Biochemist: What is the target, and where does the binder sit?

Structural biologist: It is the protein with UniProt accession Q56419. A 104-residue minibinder lies against two helical stretches and their adjoining loops. Every structure and outcome here comes from prediction rather than experiment.

Biochemist: The target sequence is: MEGRTLEEVQEEVFKRHGVLVPKKELEDLAKALEEAGLLLTEKVEARLKEEEEKLKRERPMRLAGLSYPEGEREARAFLEAFRASYPGEGEEARVLLMPHLEPSRVPEVYGAALAALEKTPPPERIYLVGVAHRPLKEKAAALPVPFQTPFGPALPDLPALQALDALLPFELFNTPLAFREEHSLELPLFFLKGRFPEARVLPLLVARRSPELGEALKVVLRDFPGLLVLAVDLSHVGPRFGDTPLTRTLAEEARRRDLGFLERLAEGEPEAALAFLGANPTRIDGVEVVASLLPLLRERKGKVLAHRLDLEAPTLSAVGAGTLVL

The starting binder, our first reference, is: SPIEEAKRLIEEAIRLAQEGREEEALEKLKEAIKILIENGASPEEVAEIAFRAAMELVRRGAPPELILRLAKEVARAAEEAGASPETVQKIAIEAYDRIREEVG

Modelled complex:
């Protein structure tokens, strides 16, 4: 009963259906619906608390059998197929930008990431920075638990995570439930864990620009060296994202925008890359991540290895994905 | 003076930590830091105080997690005393850097 009086509801029912329902019966019905809604809410809250407690111990695979194989042998064959889809050679990365879009949609872009990892000495740890698709309590968050993969658990780097938390003006370990279904970590992690099975991981999410995260990570990376991975997609265009239907002209503009952004990052000019996009973060998925990590991207030159604007014909929409090494 | 009161609280915090009364020590340190910030102490001055307390805990053989907790509680005390998020982080980084330089 959305703010209407019971008398107003009674009058509407009579007007529409010719039935006068006594006020007492409407009151009883309203009370029963409210009580049932309270019980449903309590069950949902209890389940969420239970899931949250489980996530304080481990993060299970959610996309095995959907986006990648569940079995280790099949998962290794999957990695090799993706590497083969990119015929080029990679370059050593200290920073790797890679997508989190569904892998089968952009196989050569993930293949380029694998090619870069082939040239990269196995790191002791990986700073994996994804995009929060669910709200966070703070600007950024981490989940300091093993993430399950077909290659075994990706173990957290607890000392580095604790140091990072200590250097932030907010609690880093703040929203476990946001990690439950977060594909921007799970999909890249599959590829990273498959190539670096001994590396520990710092699984991080950014919801909003956090300059504090970049300053803290600069300090932590100095003392806990590792591979920095930005797990971000690029342009989002078309009706699925609240835009007009994709046209050839709009697709060409999106490709230029993506490549212009990546190229400026490759020149070590992350502020120029952001300025090139303007102030519209809905055009590029990863803007909040890049804007948070400026201290780690400045003056670091590199190369764009791959890009694809993945066209979604049924929705007249597209998503860009790229691979950049710095 | 407020600065002499803060110094006294820090000395008391160190004594409490040496006696294994770590929670009471942290509370005294937080109080000292609030007084210093409220009286215009710079981030560098606050970081120096945190560093000195941390080094006494290291000498006592305090576990590493207590040292990191100290850094976080110093930052929290600064925030409670009205420091900006930028100032809070600067204090935490300065203290962390000095501790790392001393212990490796």
């Amino acid at each position: 009963m959305e703010g209407r009086t019971l008398e107003e509801v009674q009058e509407e029912v009579f007007k529409r259906h010719g039935v006068l329902v006594p006020k007492k019966e409407l009151e009883d019905l309203a009370k029963a619906l409210e009580e049932a809604g309270l019980l449903l809410t309590e069950k949902v809250e209890a389940r969420l608390k239970e899931e949250e407690e489980k996530l304080k111990r481990e993060r299970p695979m959610r996309l095995a059998g959907l986006s990648y194989p569940e079995g280790e042998r099949e998962a290794r064959a999957f990695l090799e197929a993706f590497r083969a889809s990119y015929p080029g050679e990679g370059e050593e990365a200290r920073v790797l930008l890679m997508p989190h879009l569904e892998p089968s949609r952009v196989p050569e872009v993930y293949g380029a990431a694998l090619a870069a990892l082939e040239k990269t000495p196995p790191p002791e740890r990986i700073y994996l920075v994804g995009v929060a698709h669910r709200p966070l309590k703070e600007k950024a968050a981490a989940l300091p638990v093993p993430f399950q993969t077909p290659f075994g658990p990706a173990l957290p780097d607890l000392p580095a995570l604790q140091a990072l938390d200590a250097l932030l003006p907010f609690e880093l370990f703040n929203t476990p439930l946001a990690f439950r279904e977060e594909h921007s970590l799970e999909l890249p992690l599959f590829f990273l864990k498959g190539r670096f099975p001994e590396a520990r991981v710092l699984p991080l999410l950014v919801a909003r620009r956090s300059p504090e995260l970049g300053e803290a990570l600069k300090v932590v990376l100095r003392d806990f060296p590792g591979l920095l991975v930005l797990a971000v997609d690029l342009s989002h265009v078309g009706p699925r994202f609240g835009d007009t239907p994709l046209t050839r002209t709009l697709a060409e503009e999106a490709r230029r925008r993506d490549l212009g952004f990546l190229e400026r990052l490759a020149e070590g000019e992350p502020e120029a890359a952001l300025a090139f996009l303007g102030a519209n973060p809905t055009r590029i998925d990863g803007v909040e991540v890049v804007a948070s990590l400026l201290p780690l991207l400045r003056e670091r030159k590199g190369k764009v290895l791959a890009h694809r604007l993945d066209l979604e014909a049924p929705t007249l929409s597209a998503v860009g994905a790229g691979t950049l090494v710095l | 003076s407020p600065i002499e009161e803060a110094k006294r609280l820090i000395e008391e915090a160190i004594r409490l930590a040496q006696e294994g009364r770590e929670e009471e020590a942290l509370e005294k340190l937080k109080e000292a830091i609030k007084i210093l910030i409220e009286n215009g102490a710079s981030p560098e001055e606050v970081a120096e105080i945190a560093f000195r307390a941390a080094m006494e805990l290291v000498r006592r053989g305090a576990p590493p997690e207590l040292i990191l907790r100290l850094a976080k509680e110093v930052a929290r005390a600064a925030e409670e005393a009205g420091a900006s998020p930028e100032t809070v982080q600067k204090i935490a980084i300065e203290a962390y850097d000095r501790i790392r330089e001393e212990v490796g």

What holds them together?

Structural biologist: From binder helix 4, L68 touches target Q162, K72 forms a salt bridge with target D165 and hydrogen bonds to the nearby backbone, and R76 pairs with target E171. On helix 5, P85, V88, A92, I93 and Y96 cover the target's nonpolar L167, P169 and V219. Binder Q89 bonds to target backbone, while D97 and R100 pair with target R222 and D223, respectively.

Biochemist: What does V88I do?

Structural biologist: It ranks worse. Binder V88 rests against target P169, and with isoleucine the binder cannot be placed reliably. The extra methyl group may not fit.

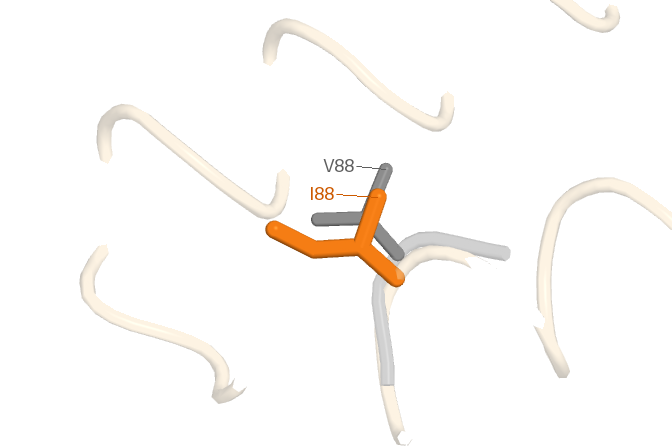
V88I, with the old binder laid onto the new pose; close-ups show old side chains in gray, new ones in orange and any target residues in blue. Here and below, any dashes link polar atoms that lie close in one sampled model; a bond that most other predictions lack is treated as absent in the text.

Biochemist: And E86D?

Structural biologist: That is predicted to be damaging. Binder E86 has no stable target contact, yet the variant's placement becomes uncertain. Aspartate's lower helix propensity might unsettle helix 5.

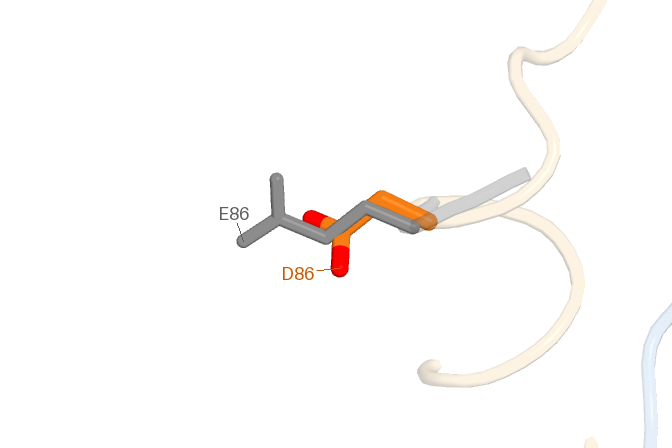
The binder's E86D mutation.

Biochemist: How does A75G fare?

Structural biologist: It ranks better and becomes the reference. Neither residue at this helix 4 position steadily touches the target, but binder L68 gains contact with target A163, and I93 with target L167. Losing the methyl may let the helices settle differently.

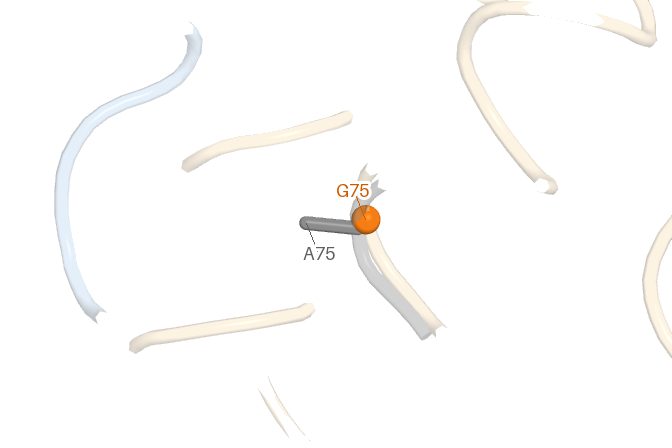
The binder's A75G mutation.

Biochemist: What about A71V/G75A/Q89R?

Structural biologist: The combination is predicted to be tolerated, ranking about level, so the reference stays. V71, on binder helix 4, reaches target A166. R89 lies against target E215, giving up glutamine's hydrogen bonds to the backbone of target L167 and E212, while binder P85 and V88 leave target P169. Gains and losses may cancel.

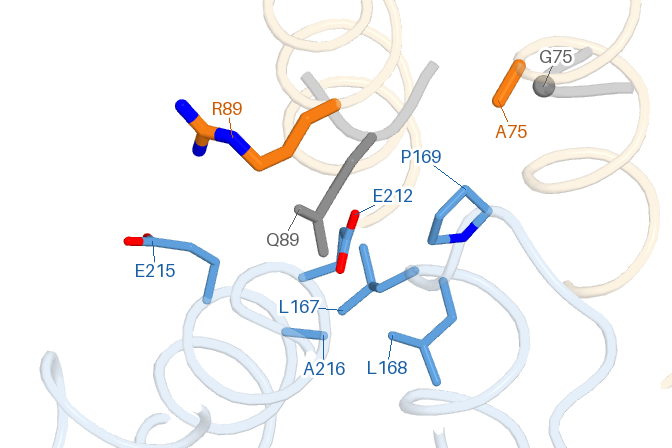
Q89R and G75A, with target residues including L167, P169, E212 and E215.

Biochemist: And A71V/G75A/I99W?

Structural biologist: This variant ranks far better, and all three mutations carry forward. V71 only grazes target A166, and neither A75 nor W99 makes a lasting target contact, so the interface hardly explains the gain. Tryptophan might brace helix 5 within the binder, but its effect is not isolated.

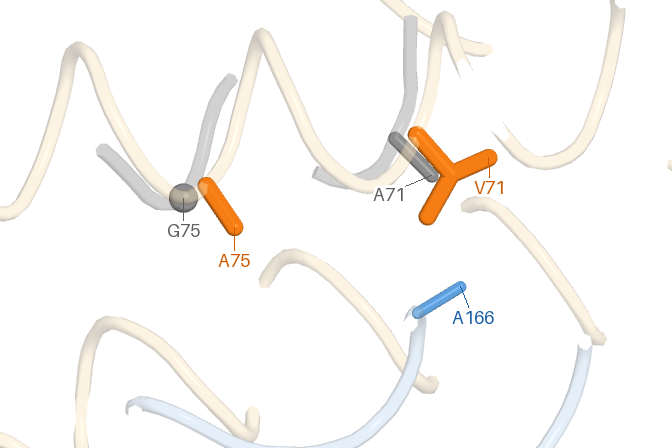
A71V and G75A, with target A166.

Biochemist: What happens with W99I/V103R?

Structural biologist: It ranks far worse. Neither helix 5 position engages the target before or after, though binder Y96 loses its packing against target D223. The harm seems indirect and could come from either mutation.

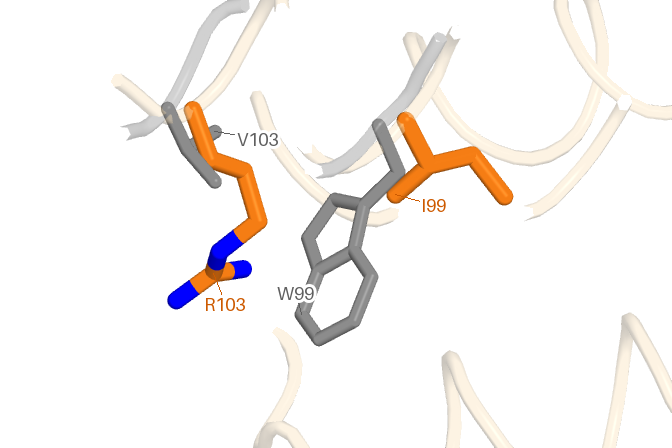
The binder's W99I and V103R mutations.

Biochemist: How about Q89F/W99I?

Structural biologist: The pair is predicted to be severely damaging. Binder Q89 bonds to target backbone and touches target P169 and E212, whereas the variant finds no dependable placement. A phenyl ring cannot supply those hydrogen bonds, though losing tryptophan may also matter.

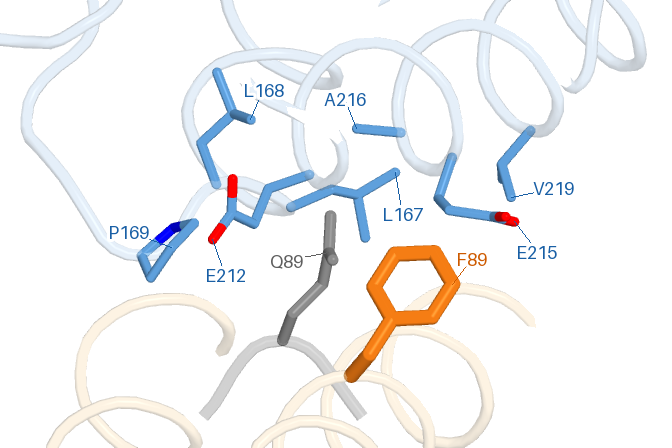
Q89F, with target residues including L167, P169 and E212.

Biochemist: What does D97E do?

Structural biologist: It is predicted to be advantageous and joins the reference. Both acids form a salt bridge from helix 5 to target R222. Glutamate's extra methylene may ease that pairing, and it generally suits a helix better.

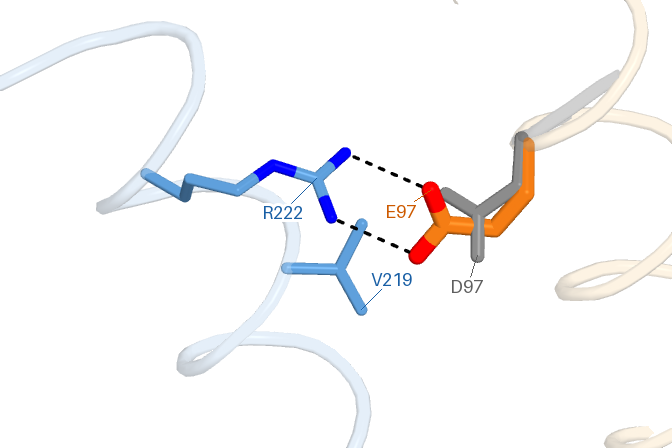
D97E, with target V219 and R222.

Biochemist: And L68Y/R100K?

Structural biologist: That variant ranks far worse. Binder L68 touches target Q162, A163 and A166, but tyrosine misses A166. K100 still meets target D223, without arginine's salt bridge, and a backbone hydrogen bond between binder E65 and target Q162 disappears. The bulky ring, the lost charge pairing or both could be responsible.

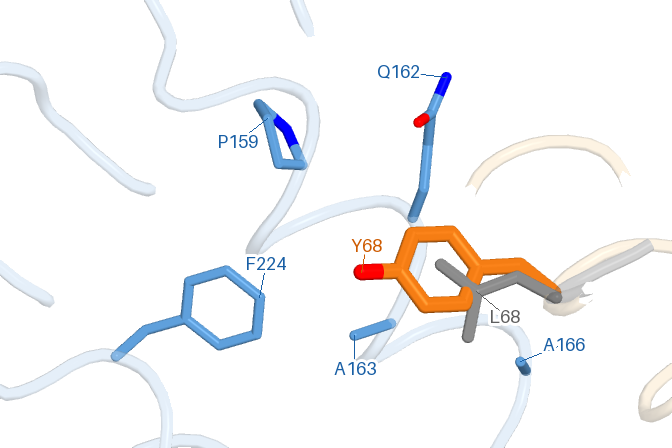
L68Y, with target residues including Q162, A163 and A166.

Biochemist: Where does E86D/E97D/W99I land?

Structural biologist: It probably ranks worse, so the reference holds. Binder D97 keeps the bridge to target R222, and positions 86 and 99 remain without steady target partners. However, binder E65 loses its bond to target Q162, and Q89 its contact with target P169. No single mutation can be blamed.

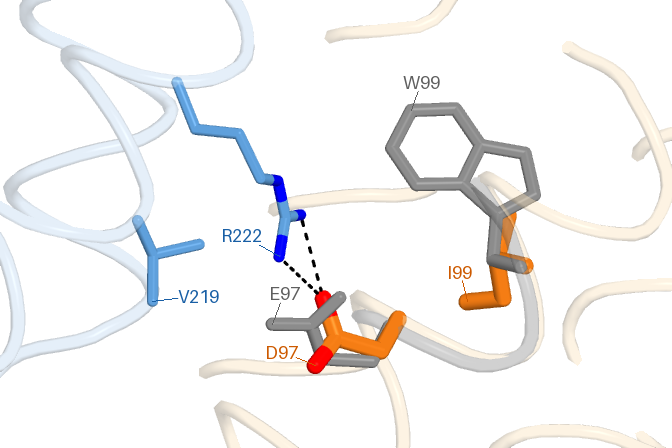
E97D and W99I, with target V219 and R222.

Biochemist: And Q89L/E97D/W99I?

Structural biologist: Together they are predicted to be strongly damaging. L89 touches target E215 instead of bonding to the backbone of target L167 and E212. Binder P85 and I93 also lose target P169 and L167, respectively. This suggests that nonpolar packing replaces the amide poorly, although the other mutations cloud the comparison.

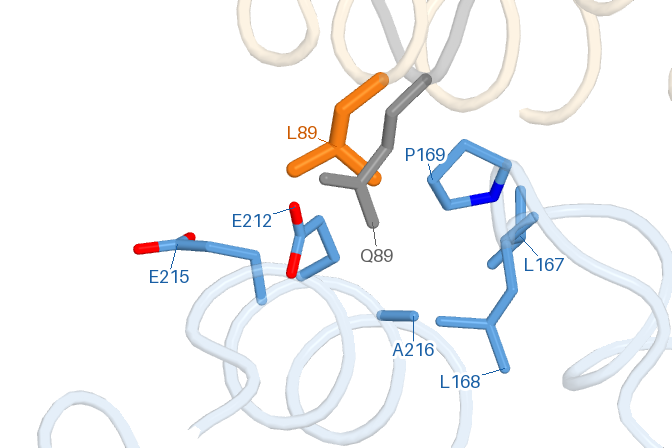
Q89L, with target residues including L167, E212 and E215.

Biochemist: What about A75G/K90R?

Structural biologist: It ranks better, giving a new reference. Neither position has a consistent target partner before or after, so contacts offer no explanation. Glycine helped on its own earlier and may do so again, but R90 on helix 5 could contribute.

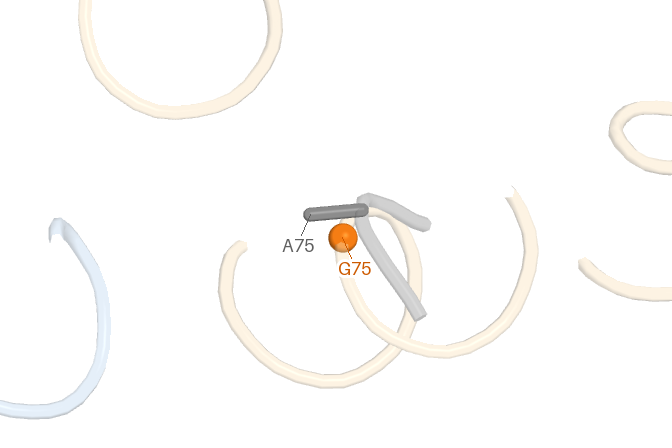
The A75G mutation in the binder.

Biochemist: How does L68Q fare?

Structural biologist: This single mutation ranks far worse. Glutamine keeps target Q162 and trades target A163 for A166. Binder V71 loses target A166, K72 loses its packing against target D165, and E65 its bond to target Q162. Binder R100 also approaches the like-charged target R222. A polar amide in place of leucine seems to disturb how the binder sits.

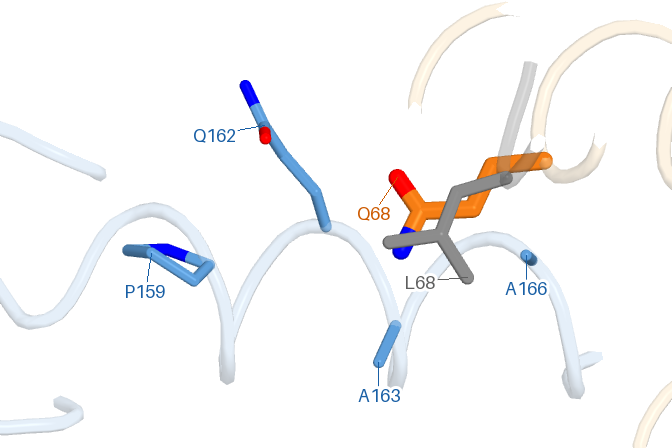
L68Q, with target P159, Q162, A163 and A166.

Biochemist: And P85M?

Structural biologist: It ranks worse. Methionine retains proline's contact with target P169 and adds target F170, but binder R100 no longer nestles against target D223. Proline's rigidity near the start of helix 5 may matter more than added contact.

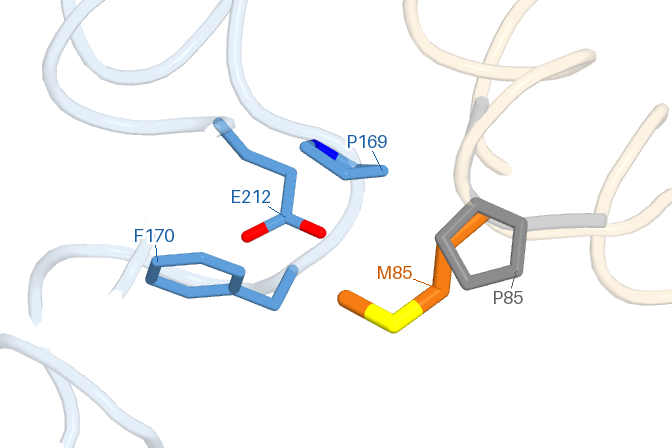
P85M, with target P169, F170 and E212.

Biochemist: Which design comes out best overall?

Structural biologist: The one carrying A71V/A75G/K90R/D97E/I99W. It ranks far better than the start, with a confidently predicted interface. Its sequence is: SPIEEAKRLIEEAIRLAQEGREEEALEKLKEAIKILIENGASPEEVAEIAFRAAMELVRRGAPPELILRLVKEVGRAAEEAGASPETVQRIAIEAYERWREEVG

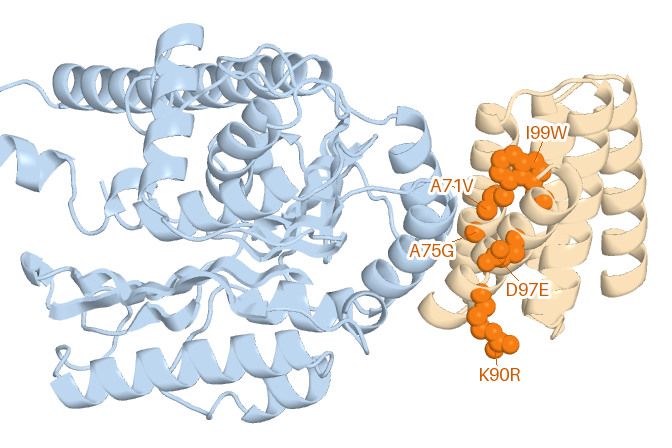
The final complex, with the target pale blue, the binder pale orange and side chains that differ from the start as orange spheres.

Biochemist: So what does this target want from a binder?

Structural biologist: The predictions favor compact nonpolar side chains on the target's helices and loop: binder L68 and V71 against target A163 and A166, P85 and V88 against target P169, and A92 and I93 against target L167. Binder Y96 adds a ring across target L167 and V219 and a hydrogen bond to target D223.

Around these, they favor hydrogen-bond donors for the target backbone, binder K72 and Q89, and complementary charges: binder K72, R76, E97 and R100 opposite target D165, E171, R222 and D223. Several of these, including K72, R76 and Y96, are never varied, so their case rests on contacts alone. Away from direct contact, binder G75 is favored, and probably W99, though it never changes alone.

The predictions argue against glutamine at binder position 68, methionine at 85, aspartate at 86 and isoleucine at 88. Tyrosine at 68, lysine at 100, arginine at 103 and nonpolar residues at 89 are also suspect, but appear only alongside other mutations.